# Redesigning a minibinder for a Mut7-C RNAse domain

The target was a bacterial Mut7-C RNAse domain-containing protein.

Target sequence: MTGMAAASAVRLIVDGNLGRLARWLRALGCDAAIHEGRADRHMLRRAFLENRIAVTKSRSLAARPFRGRLILITADRWDEQLAEAAAALELSFDDRAILGRCLDCNETLSEVKKIAVEGLVPAYIFETQAAFRSCGRCGRIFWAGSHAEKMLRVMRSRIPSRLP

Starting binder: DEEEDEEIEALLEAIMELAEELGDRVVGTEAYAFQVDALFAQWGTPEEREAWRRRARAFLAELRRRLQ

Folding the sequences together gives this model.
């Protein structure tokens, strides 16, 4: 409880080679920008100017002086990378933050009325889910039903017991 | 376990490719749900992983039929 960071309060800039990790950090509710191009001093400049924690696999970048915070990712599999990042960030679980951001656009999702998604989601989803959200930028529709519970279970099982 | 994880990734890749080829909004929405569930499948119980694989294989077969 204490010492943990709420995912919704976490702002990151993520190495372009870690795009899948960035998408899953967005699923946890983190504001995760992706740095296009090489992970270099320009990425660190953006991290500083935008008040973001830098997340990179680049050992050479991690060795540079930097006034902000940087997390070096060492794992190669994206699921292990997610556990590593979540542990380093000391993320706390917030049900409201889970699937609260668009995985592709990084925009905060808005609630939409169920009637508005009729014909836009599979019929079995429409029949069984009560609450929907959408991305105002790309139009993708999300629902947090069993996804939120599963995400919380996975993260609770991995974060404390999987720290290096 | 490694062959199982590789199958999950291969199924997801195939689903995403065929869903993109179809271009249908409802199919695309369902494919993204499979993508989100893939994290849980790889870290879940053997039963949860097998359930995901069964649903993924069925969905993939449906997408293939629709592309014929």
């Amino acid at each position: 409880m204490t010492g943990m960071a709420a995912a919704s309060a976490v702002r990151l800039i993520v190495d372009g080679n870690l795009g899948r990790l960035a998408r899953w950090l967005r699923a946890l509710g983190c504001d995760a920008a992706i740095h296009e191009g090489r992970a270099d001093r320009h990425m660190l400049r953006r991290a500083f100017l935008e008040n973001r924690i830098a997340v990179t696999k680049s050992r050479s970048l991690a060795a540079r002086p930097f006034r902000g915070r940087l997390i070096l990712i060492t794992a190669d599999r994206w699921d292990e990378q997610l556990a590593e990042a979540a542990a380093a960030l000391e993320l706390s679980f917030d049900d409201r933050a889970i699937l609260g951001r668009c995985l592709d656009c990084n925009e905060t999702l808005s609630e939409v009325k169920k009637i508005a998604v009729e014909g836009l989601v599979p019929a079995y989803i429409f029949e069984t889910q009560a609450a929907f959200r959408s991305c105002g930028r790309c139009g993708r529709i999300f629902w947090a039903g069993s996804h939120a519970e599963k995400m919380l279970r996975v993260m609770r099982s991995r974060i404390p017991s999987r720290l290096p | 376990d490694e062959e199982e994880d590789e199958e999950i990734e291969a199924l997801l890749e195939a689903i995403m490719e065929l869903a993109e080829e179809l271009g249908d909004r409802v199919v695309g929405t369902e494919a993204y749900a499979f993508q989100v569930d893939a994290l849980f499948a790889q870290w879940g119980t053997p039963e949860e992983r097998e359930a995901w694989r069964r649903r993924a294989r069925a969905f993939l077969a449906e997408l293939r039929r629709r592309l014929q």

Every structure and outcome below is a computed prediction, plausible but not verified by measurement.

## The target's strand at I141

The first candidate carried T29N, in binder helix 2, where threonine had rested against target V121, P122 and W143. With asparagine swapped in, the binder ended up stronger in prediction. N29 hydrogen-bonded to the backbone of target L120 and I141, suggesting that its amide reached polar groups the shorter threonine had missed. This became the template, the best design so far and the base for further replacements.

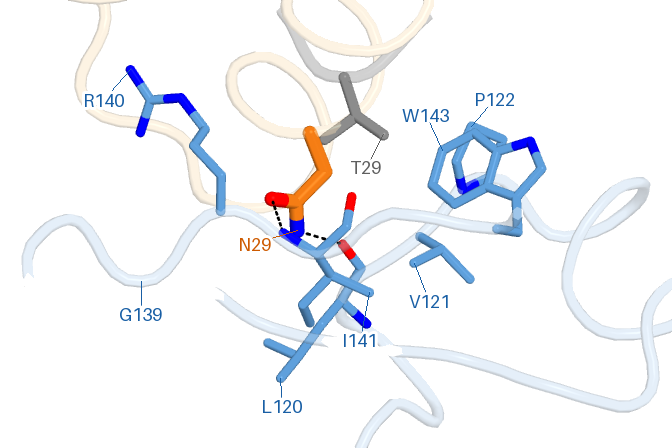
T29N, with the old side chain gray, the new one orange, and target residues including L120, I141 and W143 blue. Throughout, dashed lines are the polar contacts of just the one model drawn; a bond that most other predictions lack is treated as absent in the text.

## The pocket around target W24

E20D, L39M and W43L came together. Binder E20 had no lasting partner, L39 touched target W24 and M151, and W43 lay among target W24, W78, L82, V154, M155 and I159. The predicted outcome for target engagement was an improvement, and all three entered the template. D20 formed a salt bridge with target R140, M39 reached target A27 and L103, and L43 kept much of the tryptophan's pocket. Any of them could have been responsible.

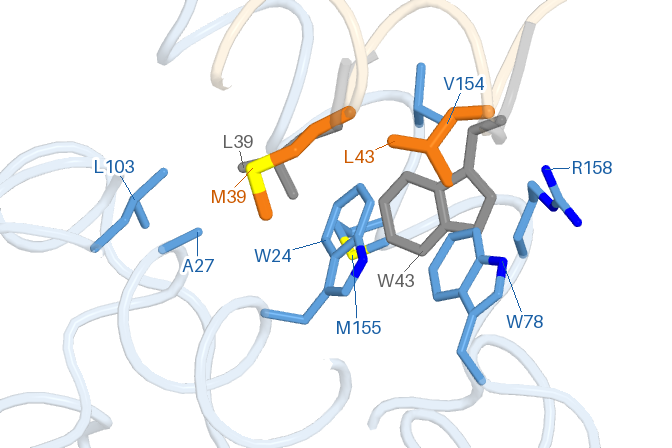
W43L and L39M among target W24, A27, W78, L103 and V154.

L43Q altered the leucine now lying against target W24, W78, V154 and M155. In this variant, predicted affinity decreased sharply relative to the template. Glutamine hydrogen-bonded to target R158 but lost M155, and burying its amide among nonpolar side chains probably cost more than that bond returned.

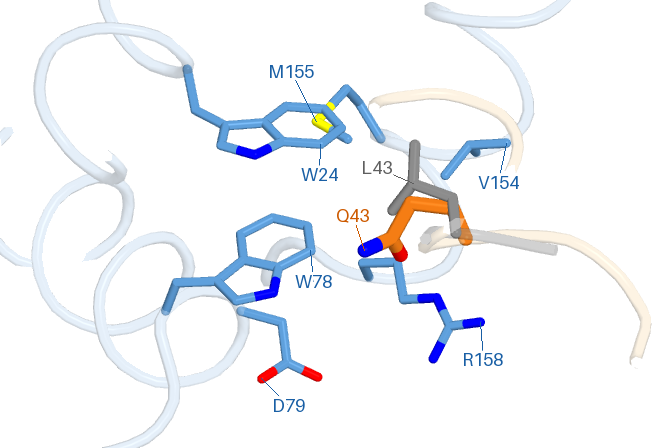
L43Q beside target W24, W78, V154, M155 and R158.

## The central face of binder helix 2

Y32W replaced a tyrosine that touched target L103, R140 and F142 and hydrogen-bonded to the L103 backbone. Swapped into the template, it impaired modelled binding. Tryptophan kept those neighbors but lost the hydrogen bond, so the tyrosine hydroxyl likely mattered more than extra ring area.

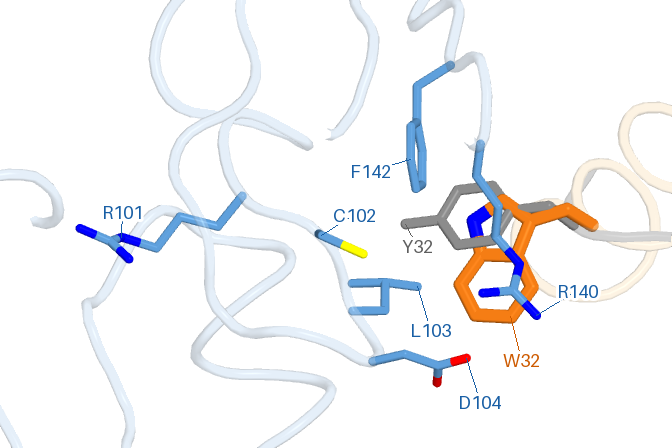
Y32W beside target L103, D104, R140 and F142.

E30W changed a glutamate that leaned on target P122. The computed verdict was reduced binding. Tryptophan added contact with target V121, while binder R25 lost target L120 and binder D1 and D20 lost their salt bridges. The bulky ring may have shifted how the binder sat.

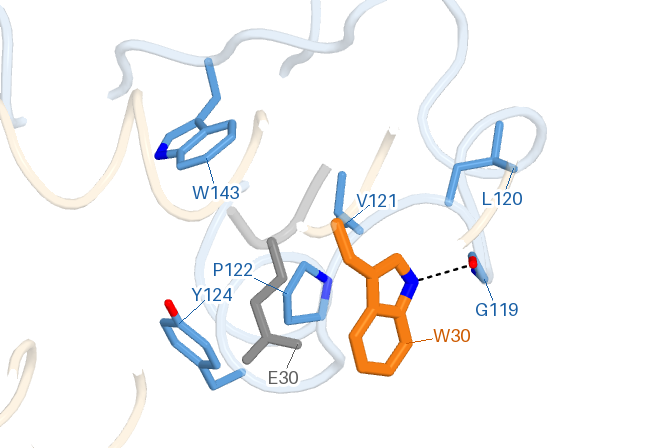
E30W near target V121, P122 and Y124.

Q35M replaced a glutamine lying against target L103. With methionine in, the design came out a weaker predicted binder. M35 kept L103 and also touched target R23, so the contacts did not explain the loss. A polar amide may simply have suited this charged neighborhood better.

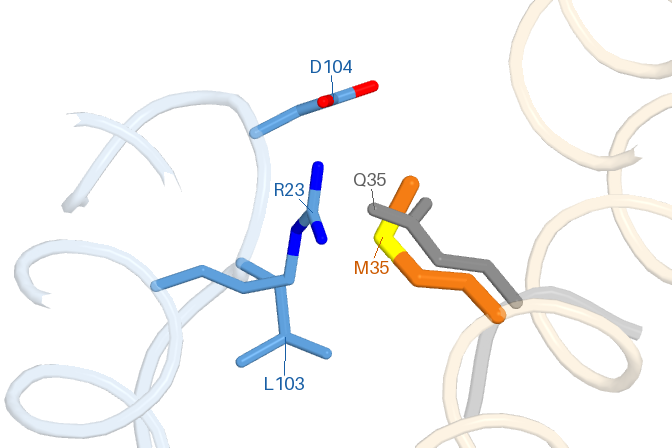
Q35M with target R23, L103 and D104.

The next candidate combined E30G, M39F and F40Y. Binder E30 had touched target P122; M39, target W24, A27 and L103; and F40, target L99, H147, K150 and M151. The modelled outcome for engagement was a large loss. Glycine only grazed P122, F39 gave up A27 and L103, and Y40 gave up L99 and K150. A glycine-loosened helix or poorly fitting rings could each have contributed.

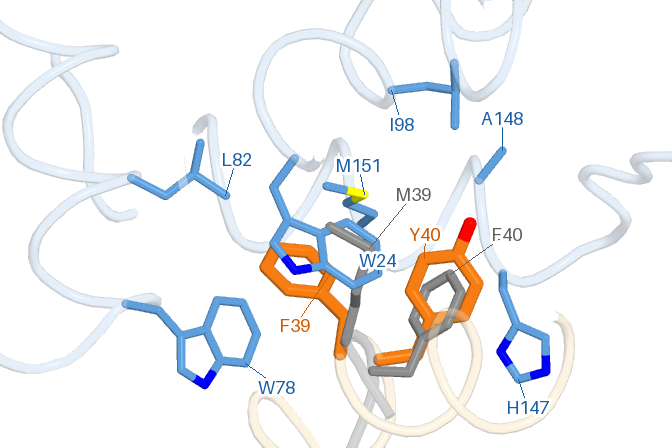
F40Y and M39F near target W24, H147 and M151.

F40I changed only the phenylalanine facing target L99, H147, K150 and M151. Predicted affinity increased relative to the template, and the replacement was carried forward. Isoleucine kept all but L99, while binder V36 reached target H147 and the binder G28 backbone bonded to target R140. A smaller side chain perhaps let the helix settle more comfortably.

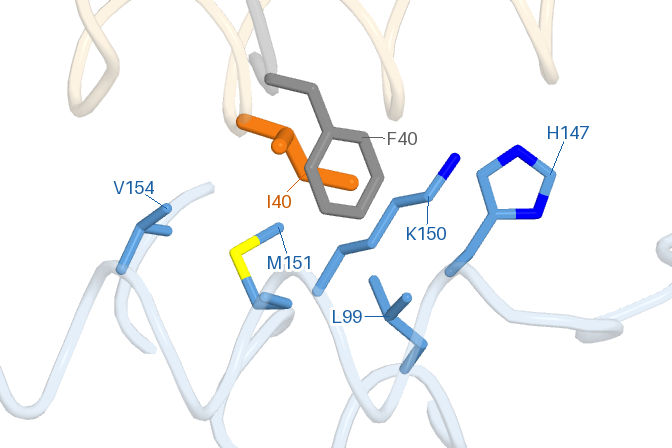
F40I beside target L99, H147, K150 and M151.

N29Q, Y32D and I40L followed together. Binder N29 had bonded to the target backbone at L120 and I141, Y32 had done so at L103, and I40 had touched target H147, K150 and M151. In the template, these changes severely impaired predicted binding. The binder could not be placed reliably, leaving no contacts to interpret. Disturbing both backbone-binding residues at once was a plausible cause.

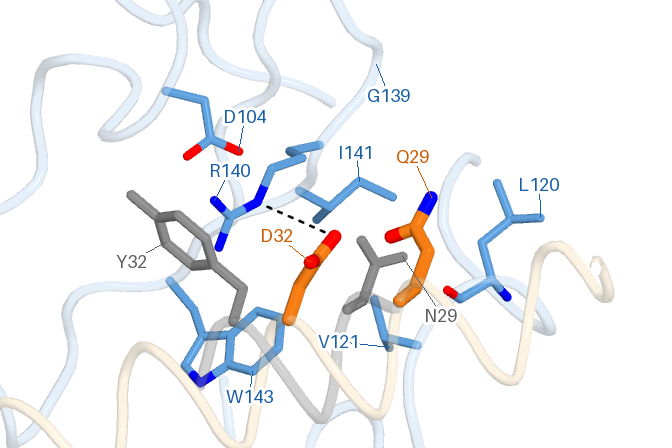
N29Q and Y32D with target D104, L120, R140 and I141.

## Binder helices 2 and 3

E50R reversed a charge in binder helix 3, where glutamate had no consistent target contact. The verdict was essentially unchanged predicted binding, and the template kept E50. Arginine found no partner either, which probably explained the indifference, although binder R49 now lay near the similarly charged target R158.

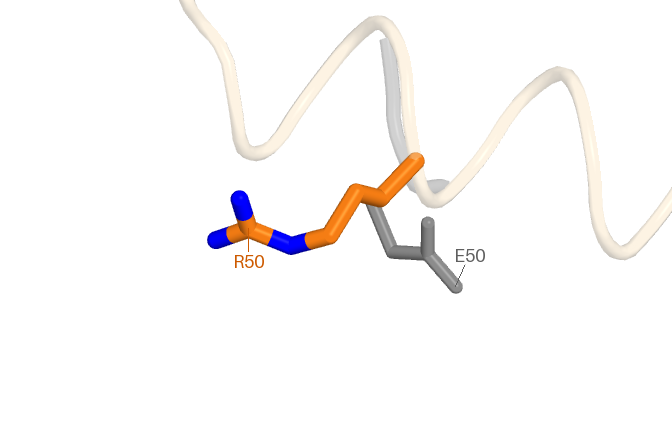
E50R, with no target residue near enough to draw.

N29T, M39L and L43W restored starting residues where N29 had held the target backbone and M39 and L43 had shared the pocket at target W24. With these swapped in, the binder ended up far weaker in prediction. T29 lost the backbone bonds, L39 lost target A27, and W43 spread to target D79, L82 and I159. The wider contact apparently did not compensate, though no single replacement could be blamed.

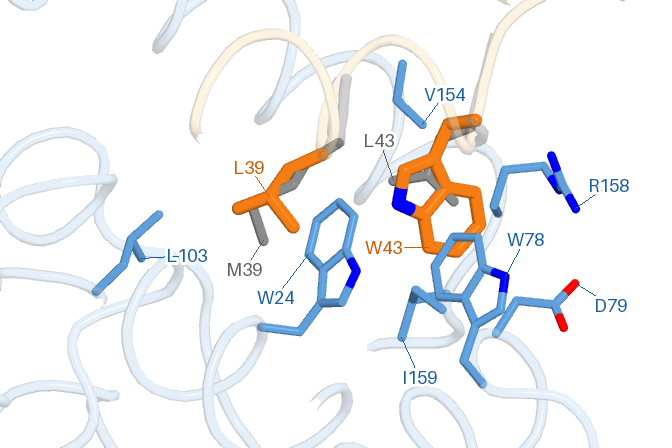
L43W and M39L among target W24, W78, L103 and I159.

Y32R revisited the tyrosine set against target L103, R140 and F142. The expected outcome for engagement was a loss. Arginine gained a salt bridge to target D104, but gave up the L103 backbone bond and sat close to positive R140. As with tryptophan, the missing bond probably hurt, here compounded by repulsion.

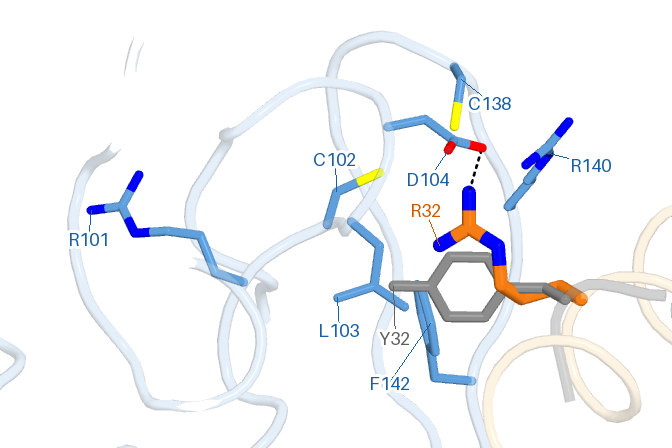
Y32R near target L103, D104 and R140.

L43Q was tried on the I40 template, where leucine touched target W24, W78, V154, M155 and R158. Computed affinity decreased steeply. Glutamine again bonded to R158, but lost W24 and M155, reinforcing the inference that this pocket preferred a hydrophobic occupant.

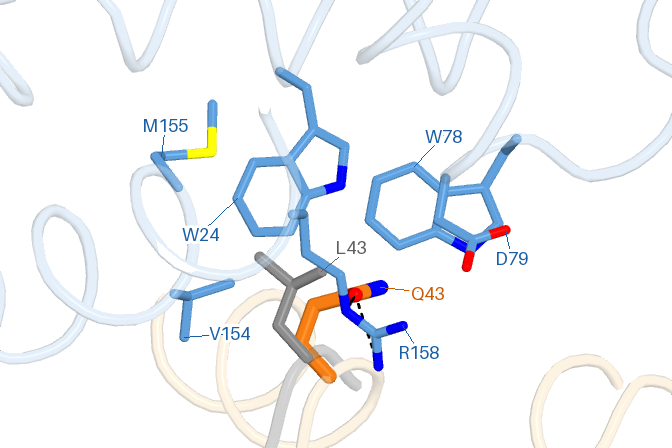
L43Q with target W24, W78, V154, M155 and R158.

## Around the target helix bearing H147

E9Q, V36A and I40V came together. Binder E9 had formed a salt bridge with target R20, V36 had touched target L99, F142 and H147, and I40 had met target H147, K150 and M151. Swapped into the template, the set greatly impaired modelled binding. Q9 lost the salt bridge, A36 made no lasting contact, and V40 lost M151. Empty space at position 36 was a likely contributor, but was not tested alone.

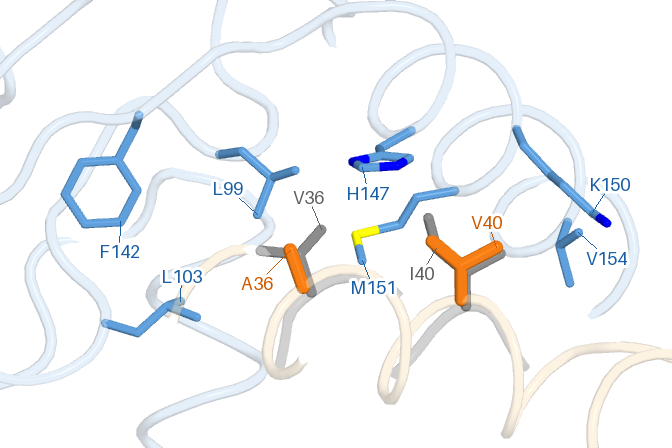
I40V and V36A near target L99, F142, H147 and M151.

V36H changed just the valine nestled against target L99, F142 and H147. The predicted verdict was greatly reduced binding. Histidine touched target L99, L103 and F142, while binder Y32 lost its packing against L103. The larger, polar ring seemed to crowd a small hydrophobic site.

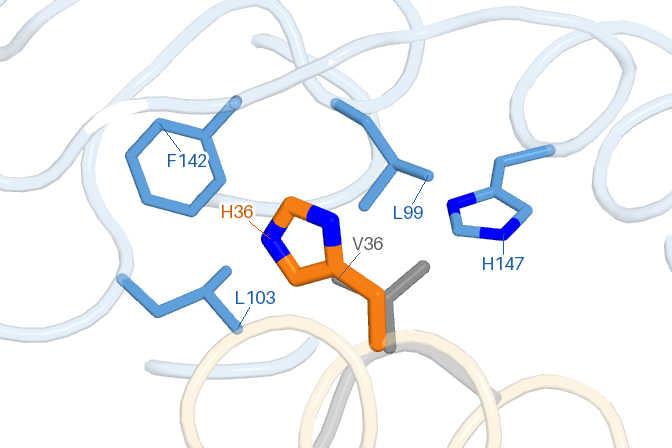
V36H among target L99, L103, F142 and H147.

Next came V26K, D37A and I40A. Binder V26 had touched target L120, V121 and P122, D37 had hydrogen-bonded to target H147, and I40 had met target H147, K150 and M151. With these swapped in, the candidate was predicted to bind much like the template, which stayed in place. K26 kept L120 and V121, both alanines touched H147, and binder E48 paired with target K150. Either these positions were tolerant or gains offset losses.

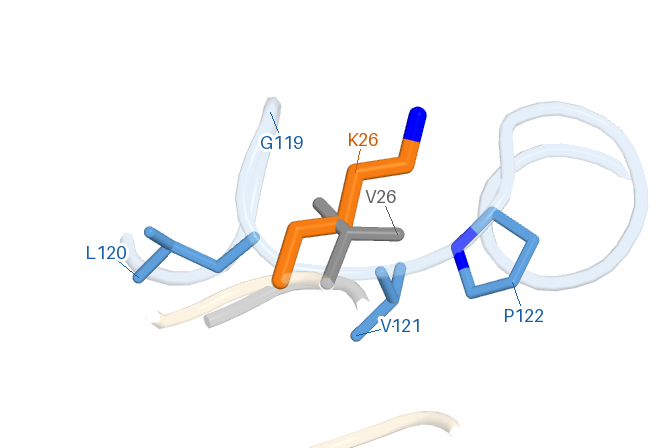
V26K beside target G119, L120, V121 and P122.

G44L replaced a glycine in the loop after binder helix 2 that had no regular target contact. The computed outcome for engagement was a large loss. Leucine merely brushed target V154, so contacts offered no explanation. Glycine permits backbone angles that other residues resist, and this turn may have needed them.

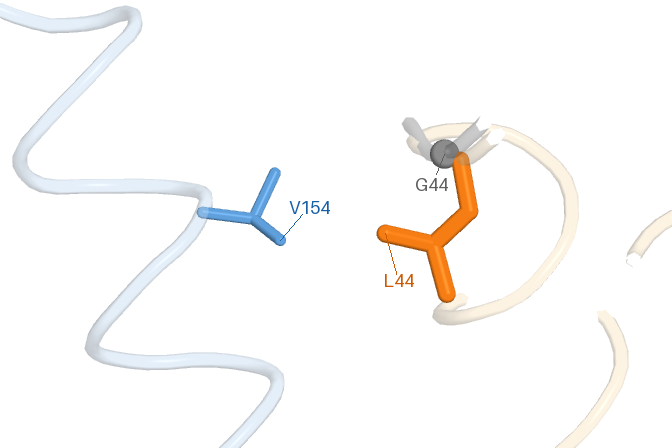
G44L near target V154.

## Binder helices 1 and 2

E9Y, E30L and I40A were combined. Binder E9 had paired with target R20, E30 had touched target P122, and I40 had faced target H147, K150 and M151. Predicted affinity increased, and this variant became the template. Y9 lay against R20, L30 against P122, and A40 only skimmed K150 and M151. Binder E6 now formed a salt bridge with R20, and binder Y32 reached target C102. Tyrosine against arginine and leucine against proline were both plausible gains, but neither was isolated.

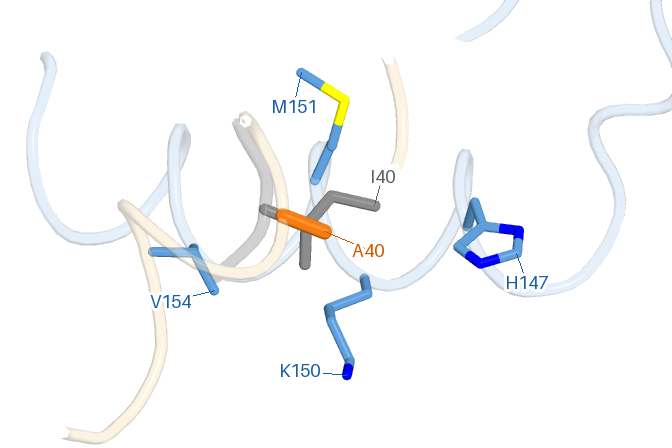
I40A beside target H147, K150, M151 and V154.

D1N, Y9E and N29T were made where binder D1 had grazed target R77, Y9 had touched target R20, and N29 had bonded to the backbone of target L120 and I141. Swapped into the template, they strongly impaired predicted binding. N1 had no stable partner, E9 formed salt bridges with target R20 and R23, and T29 kept only target W143. Given the earlier result for T29N alone, the lost backbone bonds were the likeliest cause.

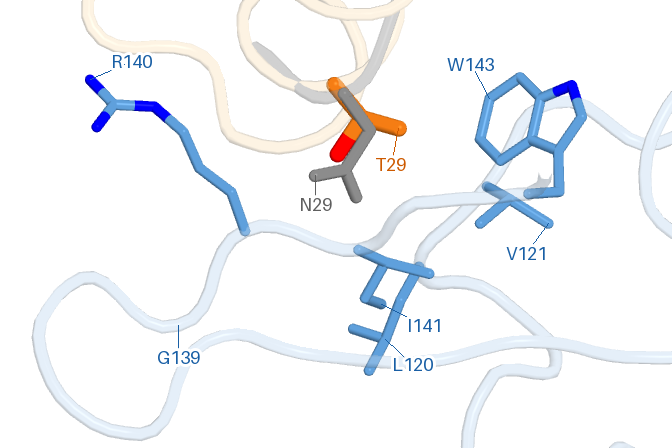
N29T near target L120, I141 and W143.

## The whole interface

The best design carried E9Y, E20D, T29N, E30L, L39M, F40A and W43L. It was predicted to bind far better than the starting binder, with a confidently modelled interface.

Best design: DEEEDEEIYALLEAIMELADELGDRVVGNLAYAFQVDAMAAQLGTPEEREAWRRRARAFLAELRRRLQ

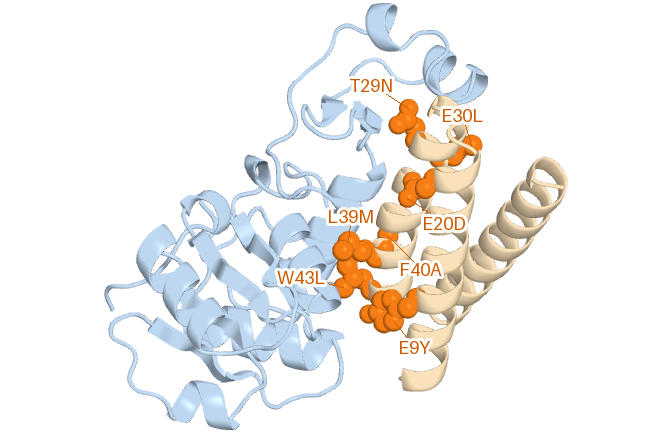
The final complex, with the target pale blue, the binder pale orange and side chains that differ from the start as orange spheres.

The predictions favored an interface carried by binder helix 2. Asparagine at 29 and tyrosine at 32 supplied hydrogen bonds to the target backbone, compact valine at 36 fitted against target L99 and F142, and hydrophobic leucine at 43 occupied the pocket at target W24 and W78. Glutamine was preferred to methionine at 35, and isoleucine to phenylalanine at 40, where even alanine appeared in the best design. Binder Y9, D20, L30, M39 and A40 were supported only in combination with other replacements.

The predictions disfavored glutamine at binder position 43, histidine at 36, threonine at 29, tryptophan at 30 or 32, arginine at 32 beside target R140, and leucine in place of the loop glycine at 44. Overall, they rewarded well-placed backbone hydrogen bonds and modestly sized hydrophobic side chains more reliably than extra bulk or added salt bridges.